# Reading a minibinder's interface with a C-type lectin domain

The target, from a C-type lectin domain-containing protein of Otophysi fishes: MNDQGEWNDEPCSRSHTFVCHEDELILIQKNLNWTEAVRYCRENHVDLVSVDSQEIQLMVTEVLHQASTTEVWLGLHYYCLMNLWIWVRGEVVCYQNWAPGVQIQLNDCSREHRAGALRSGGDHRWISLPRSQNLNFICTRHGST

The starting design, a 68-residue minibinder: SKRMIRKIIRTLKIIDRDTNDTLMEIHDKIVDGEAGDPELAKKTIATLLEIFKFLYRQLVKYEKLLAQ

Predicted starting complex, target first:
């Protein structure tokens, strides 16, 4: 089994469950670094967005025309020591929409911490950026459960 | 009952998020060279990752039960 640091298909089978998304998405036109964006969404809404299905990807695309930055933050975080991407809500990354040619795994963990961002124009695919960049971002907006 | 299953799912989601938050804090401190005991911190990360994987697998199982 060669799944060290990788998720096999069993955890990801739930990504196609019957449950429709009930979350609302809101683009925040503030320019914050990734850590600040997570805090903002958790304090004012629910969380920085998790794009865990094609359906949610289409929803985030609908709000991207509001962006004033060329990328917007997603709730996607890279654990360099484990070569692992995880959503900040603790969800496994199953649905993927990485841009072609993006280096999503690093050999040198001494470089700046990285997070996932969404291109606000063009193909609306994901890229990896240093968490220190100040970007617009998308919060999930729903009442607590 | 389905009410019990929903309660279990909600609890697992809370614990899974909290575990991930702790993992992120410790991981970042090791990478930044700020861990007080780097070897203990690395062992703690490995443990937390296993806990996170276990919790997520349980979440998937209970969500499947709810869909039945």
């Amino acid at each position: 089994m060669n799944d060290q640091g990788e998720w096999n298909d069993e955890p990801c089978s739930r990504s196609h469950t019957f449950v429709c998304h009930e979350d609302e998405l809101i683009l925040i036109q503030k320019n914050l670094n990734w850590t600040e964006a997570v805090r903002y969404c958790r304090e004012n809404h629910v969380d920085l967005v998790s794009v865990d299905s094609q359906e949610i990807q289409l929803m985030v695309t609908e709000v991207l025309h509001q962006a004033s930055t060329t990328e917007v933050w997603l709730g996607l975080h890279y654990y360099c020591l484990m070569n692992l991407w995880i959503w900040v809500r603790g969800e496994v990354v199953c649905y993927q929409n990485w841009a072609p040619g993006v280096q999503i795994q690093l050999n040198d963990c001494s470089r700046e911490h990285r997070a996932g961002a969404l291109r606000s124009g063009g193909d609306h695919r994901w890229i990896s950026l240093p968490r220190s960049q100040n970007l617009n971002f998308i919060c999930t907006r729903h009442g607590s459960t | 009952s389905k009410r019990m299953i929903r309660k279990i799912i909600r609890t697992l989601k809370i614990i899974d998020r909290d575990t991930n938050d702790t993992l992120m804090e410790i991981h970042d401190k090791i990478v930044d060279g700020e861990a007080g005991d780097p070897e203990l911190a690395k062992k703690t990360i490995a443990t937390l990752l296993e806990i996170f994987k276990f919790l997520y697998r349980q979440l998937v199982k209970y969500e499947k039960l709810l869909a039945q």

Binder helix 1 runs past target Arg42, Tyr79, Leu81 and His113, while helix 2 lies against target Met82, Trp7 and Pro11. All structures and changes in binding here come from computation, not measurement. Replaced residues are always the binder's, and the partners they touch are the target's. The starting design serves as the current lead until a variant outranks it.

## Round 1

Problem: Arg17 pairs with target Asp47, Leu23 touches Tyr79 and Met82, and Lys64 has no steady partner. Does putting lysine in place of Arg17, valine in place of Leu23 and arginine in place of Lys64 reduce predicted affinity?

Solution: Yes, sharply. No reliable pose emerges to explain why.

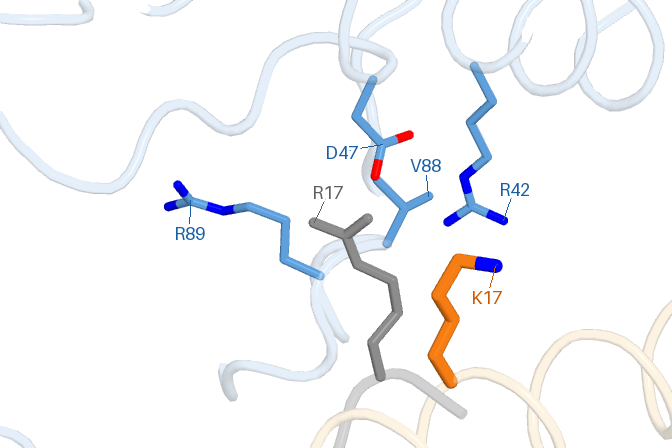
Lysine (orange) in place of Arg17 (gray), near target Arg42 and Asp47 (blue). In every panel, a dashed line is a polar contact in that particular model; the text counts only contacts that most of the models share.

## Round 2

Problem: His27 hydrogen-bonds to the backbone of target Cys80 and Leu81; Val31 touches Leu81, Cys109 and His113. What do glutamate in place of His27 and methionine in place of Val31 do?

Solution: They greatly lower predicted affinity. The pose is uncertain, but added charge or bulk may suit these loops poorly.

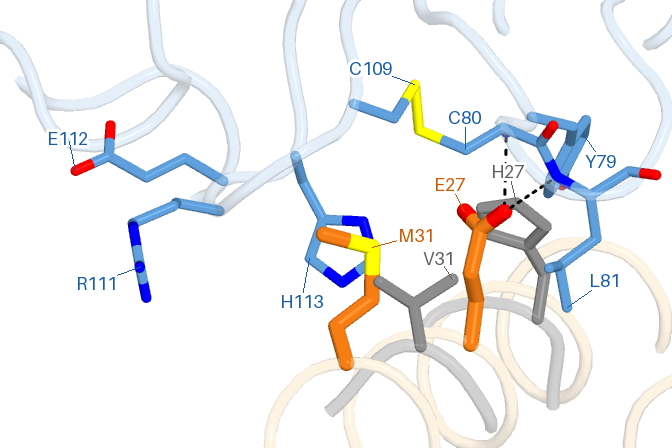
Glutamate in place of His27 and methionine in place of Val31, near target Leu81 and His113.

## Round 3

Problem: Asp28 forms a salt bridge with target Arg131. Tell me what glutamate in place of Asp28 and leucine in place of the unpartnered Lys64 do.

Solution: Predicted affinity falls steeply, leaving no dependable pose. Perhaps the bridge needs aspartate's shorter reach, though neither replacement is tested alone.

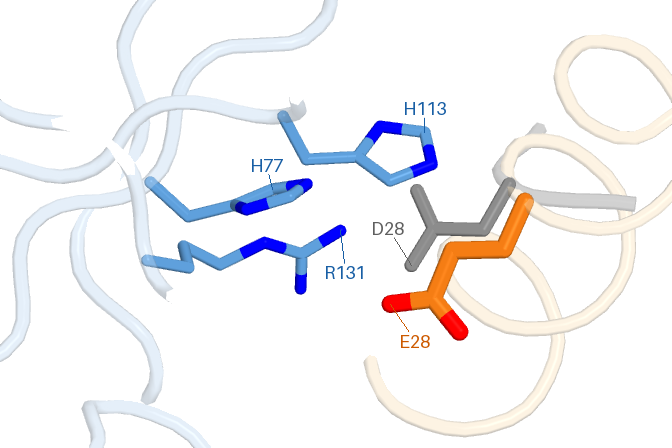
Glutamate in place of Asp28, overlaid on the earlier pose near target Arg131.

## Round 4

Problem: Arg17 pairs with target Asp47 and Asp21 with target Arg42, while Tyr56 touches Pro11, Glu91 and Val92. Do glutamate in place of Arg17, glycine in place of Asp21 and serine in place of Tyr56 reduce predicted affinity?

Solution: Yes, severely. The binder cannot be placed reliably; lost salt bridges, lost packing and a helix-loosening glycine could all contribute.

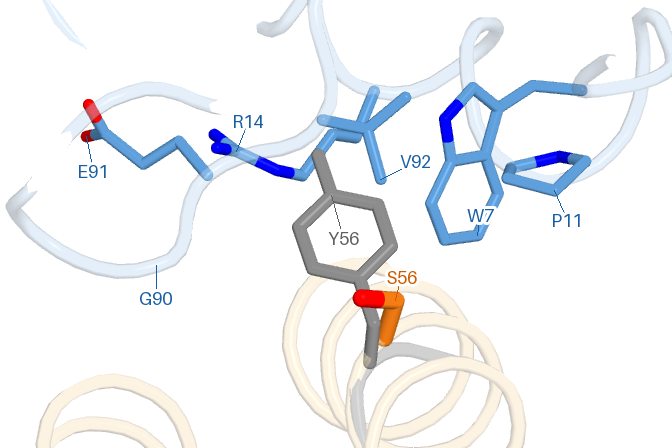
Serine in place of Tyr56, overlaid on the earlier pose near target Pro11 and Val92.

## Round 5

Problem: Asp16 touches target Gly90, Met24 rests against Trp34, His77 and Tyr79, and Tyr56 meets Pro11, Glu91 and Val92. What do arginine in place of Asp16, phenylalanine in place of Met24 and proline in place of Tyr56 do?

Solution: They raise predicted affinity, and this becomes the current lead. Arg16 pairs with target Glu91, and Phe24 additionally reaches Arg131. These gains may outweigh Pro56 retaining only Pro11 and Arg17 losing its bridge.

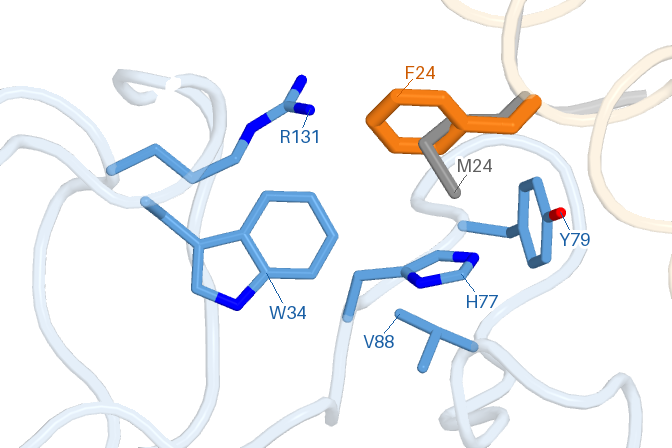
Phenylalanine in place of Met24, near target Trp34, His77 and Tyr79.

## Round 6

Problem: Leu23 touches target Tyr79 and Met82; Arg57 pairs with Glu10. Tell me what methionine in place of Leu23 and lysine in place of Arg57 do.

Solution: Predicted affinity holds about steady, so the lead stays. The contacts with target Met82 and Glu10 disappear, suggesting that they contribute little.

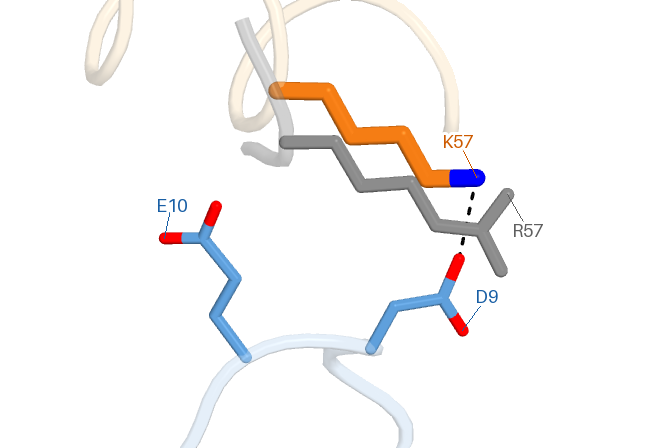
Lysine in place of Arg57, near target Asp9 and Glu10.

## Round 7

Problem: Phe24 lies against the target's aromatic patch, and Asp32 hydrogen-bonds to His113. Do aspartate in place of Phe24 and asparagine in place of Asp32 reduce predicted affinity?

Solution: Yes. Asp24 bonds to target His77 and Arg131 but leaves Trp34, and Asn32 loses His113. The new polar bonds probably cannot repay these losses and the cost of stripping water from a charge.

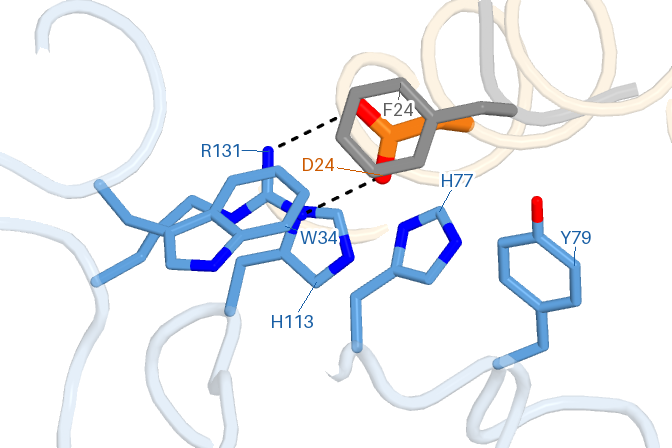
Aspartate in place of Phe24, near target Trp34, His77 and Arg131.

## Round 8

Problem: On helix 2, Ile45 touches target Met82 and Pro56 touches Pro11. What do leucine in place of Ile45 and tyrosine in place of Pro56 do?

Solution: They raise predicted affinity, and both carry forward. Leu45 only grazes target Leu81, while Tyr56 spans Trp7, Pro11 and Val92. Broader packing and relief from a helix-straining proline are plausible reasons, though leucine's share is unknown.

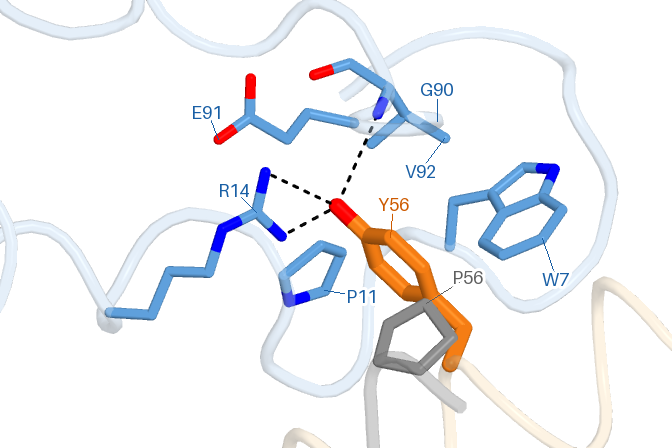
Tyrosine in place of Pro56, near target Trp7, Pro11 and Val92.

## Round 9

Problem: Asp32 hydrogen-bonds to target His113, and Val60 touches Glu10. Tell me what isoleucine in place of Asp32 and tryptophan in place of Val60 do.

Solution: They lower predicted affinity sharply. Ile32 touches target His113 without the hydrogen bond, and Trp60 leans on Arg14. These polar partners may reward hydrophobic bulk poorly.

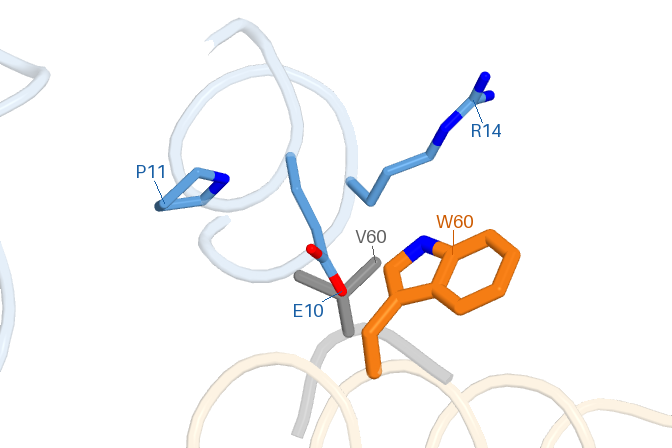
Tryptophan in place of Val60, near target Glu10 and Arg14.

## Round 10

Problem: Phe24 covers the target's aromatic patch, His27 bonds to its loop backbone, and Asp32 to its His113. Do glutamine in place of Phe24, valine in place of His27 and phenylalanine in place of Asp32 reduce predicted affinity?

Solution: Yes, greatly. No trustworthy pose remains, possibly because aromatic packing and hydrogen bonds are surrendered together.

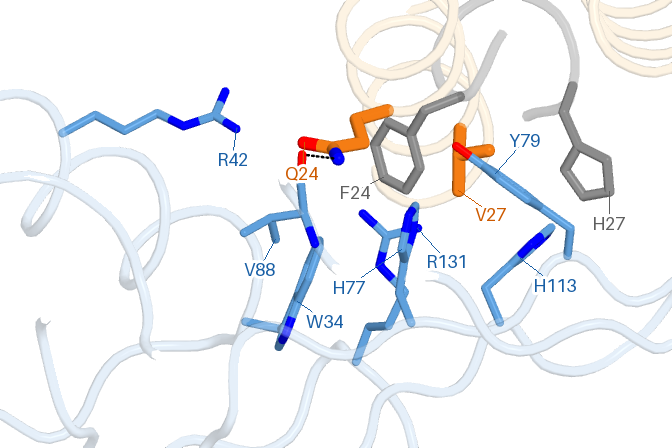
Glutamine in place of Phe24 and valine in place of His27, near target Trp34 and Tyr79.

## Round 11

Problem: Phe52 touches target Trp7, Ile86 and Gly90; Glu63 has no lasting contact. What do glutamine in place of Phe52 and serine in place of Glu63 do to predicted affinity?

Solution: Nothing meaningful, and the lead stands. Gln52 keeps only target Trp7, and Ser63 remains free. The ring seems dispensable, although binder Leu45 settling against target Leu81 may compensate.

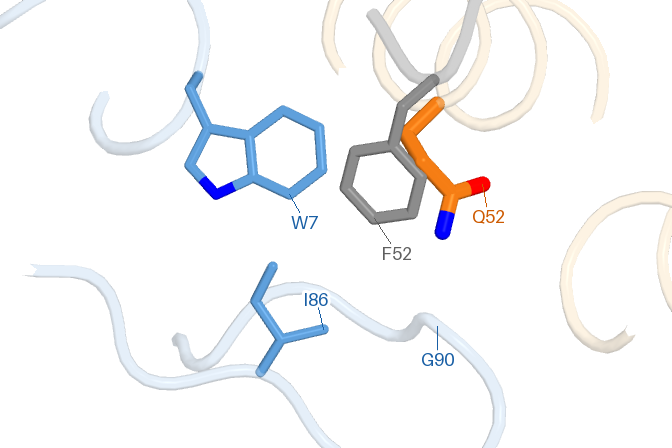
Glutamine in place of Phe52, near target Trp7 and Ile86.

## Round 12

Problem: Lys53 lies against target Trp7, and Lys64 now pairs with Glu10. Tell me what isoleucine in place of Lys53 and arginine in place of Lys64 do.

Solution: They leave predicted affinity essentially unchanged, and neither is kept. Both interactions survive, which probably explains the tolerance, although Arg64 approaches the similarly charged target Arg14.

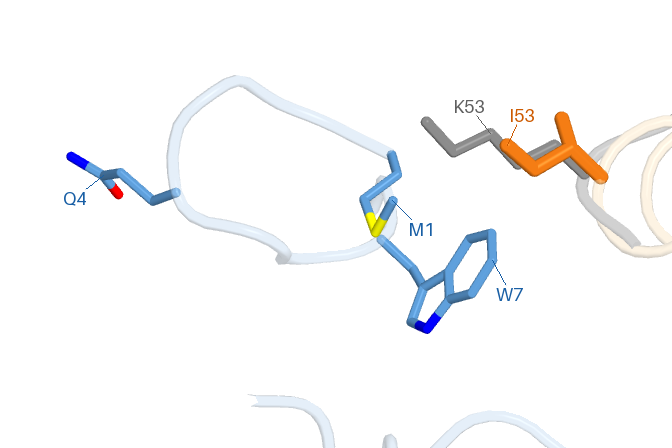
Isoleucine in place of Lys53, near target Trp7.

## Round 13

Problem: Arg16 touches target Gly90 and Glu91, Asp21 pairs with Arg42, and Glu63 is free. Do leucine in place of Arg16, leucine in place of Asp21 and asparagine in place of Glu63 reduce predicted affinity?

Solution: Yes. The binder docks differently: Leu21 meets target Val38, Arg39 and Arg42, Leu16 lacks a steady partner, and Asn63 brushes Pro11 and Val92. The lost salt bridge may have helped orient helix 1.

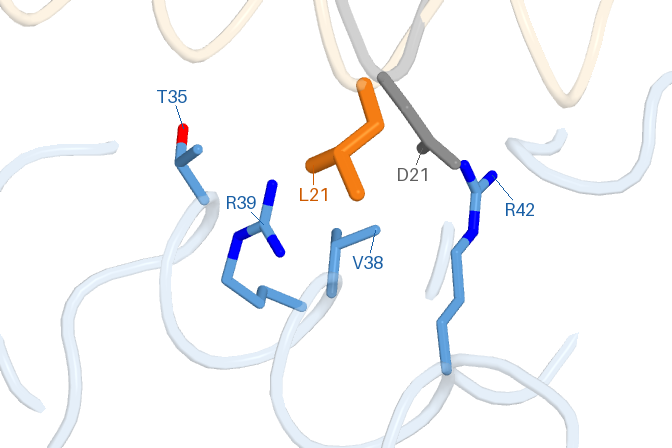
Leucine in place of Asp21, near target Val38 and Arg42, with the old binder overlaid on the new pose.

## Round 14

Problem: His27 bonds to the backbone of target Cys80 and Leu81; Arg57 now pairs with Glu6. What do tyrosine in place of His27 and lysine in place of Arg57 do?

Solution: Predicted affinity drops steeply. The pose shifts, Tyr27 bonds instead to target His113 and the Tyr78 backbone, and Lys57 loses the bridge. Tyrosine is probably too long for histidine's niche.

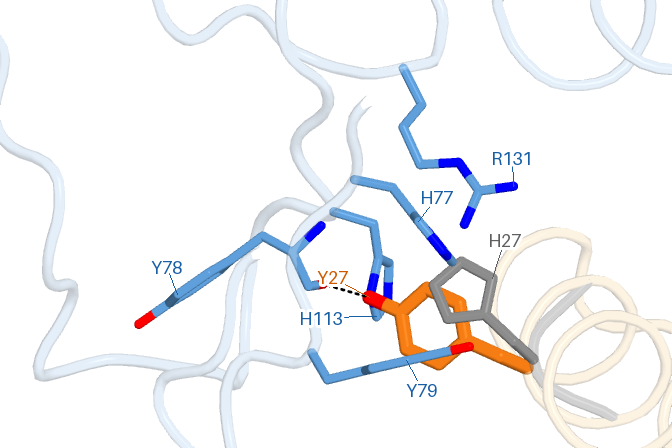
Tyrosine in place of His27, near target Tyr78 and His113, with the old binder overlaid on the new pose.

## Round 15

Problem: Ile30 rests on target Leu81, while Leu66 has no steady target partner. Tell me what aspartate in place of Ile30 and asparagine in place of Leu66 do.

Solution: They greatly lower predicted affinity, and the pose becomes uncertain. A charge likely suits target Leu81 poorly, and either replacement could unsettle the binder's helices.

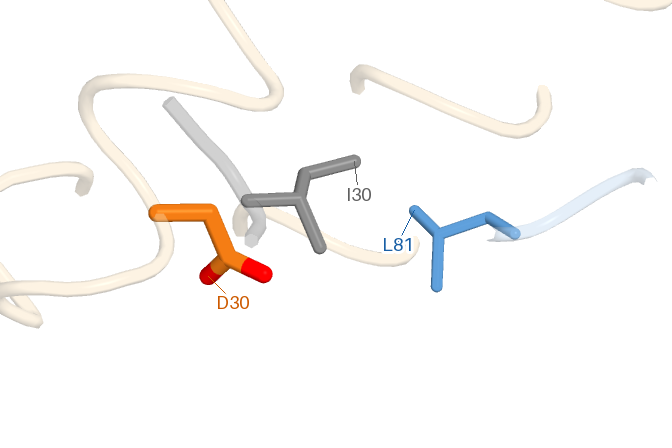
Aspartate in place of Ile30, overlaid on the earlier pose near target Leu81.

## Round 16

Problem: His27 holds the target's loop backbone, and Arg57 pairs with Glu6. Do glutamate in place of His27 and lysine in place of Arg57 reduce predicted affinity?

Solution: Yes, sharply. Contacts hardly explain it: Lys57 loses its bridge, but Glu27 bonds to the backbone of target Cys80, Leu81 and Met82. Since Lys57 is tolerated in round 6, burying glutamate's charge is the likelier cost.

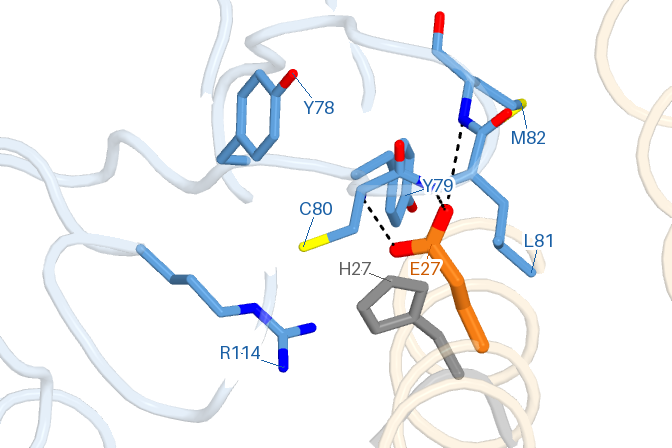
Glutamate in place of His27, near target Cys80, Leu81 and Met82.

## Round 17

Problem: Arg16 touches target Gly90 and Glu91; Phe24 touches the aromatic patch and Arg131. What do leucine in place of Arg16 and methionine in place of Phe24 do?

Solution: They raise predicted affinity, giving a new lead. Leu16 skims target Arg89 and Gly90, Met24 keeps the patch, and binder Glu63 gains a bridge to target Arg14. The cause is unclear, though flexible methionine may fit more easily. Leu16's presence here suggests that round 13 suffers from its other replacements.

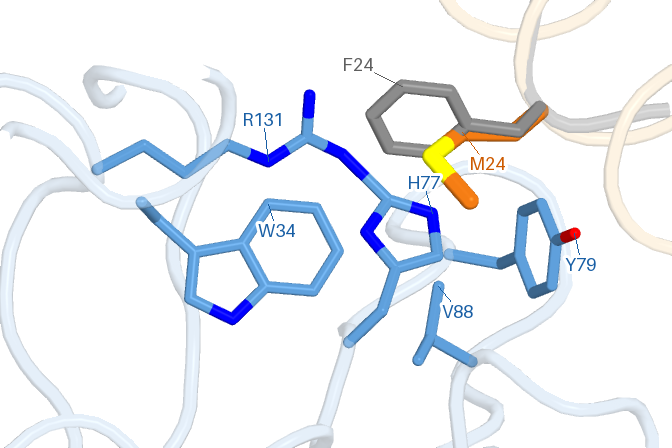
Methionine in place of Phe24, near target Trp34, His77 and Tyr79.

## What the target wants

The best design overall comes from round 17: SKRMIRKIIRTLKIILRDTNDTLMEIHDKIVDGEAGDPELAKKTLATLLEIFKFLYRQLVKYEKLLAQ

Its predicted binding ranks far above the start's, yet it differs only by leucine in place of Asp16 and leucine in place of Ile45, which here touches target Met82.

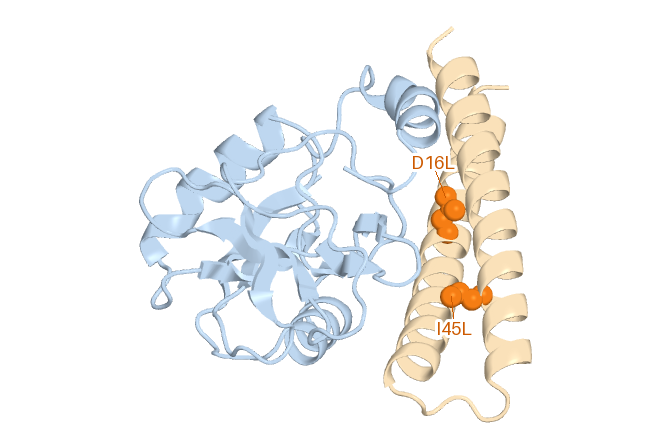
The final complex, with the target pale blue, the binder pale orange and side chains differing from the start as orange spheres.

The predictions favor an interface carried by helix 1. In the best design, Asn20, never varied, hydrogen-bonds to target Tyr79, a hydrophobic residue at 24 covers the aromatic patch, His27 holds the loop backbone, and Ile30 and Val31 meet target Leu81. Aspartates at 21, 28 and 32 engage target Arg42, Arg131 and His113, respectively. Leucines at 16 and 45 and tyrosine at 56 complete the favored combination, while positions 52 and 53 appear more forgiving.

Because replacements come in groups, these preferences remain inferences. The predictions disfavor variants that replace His27, put a negative charge at 24 or 30, or give up those aspartates, even when new contacts appear in exchange.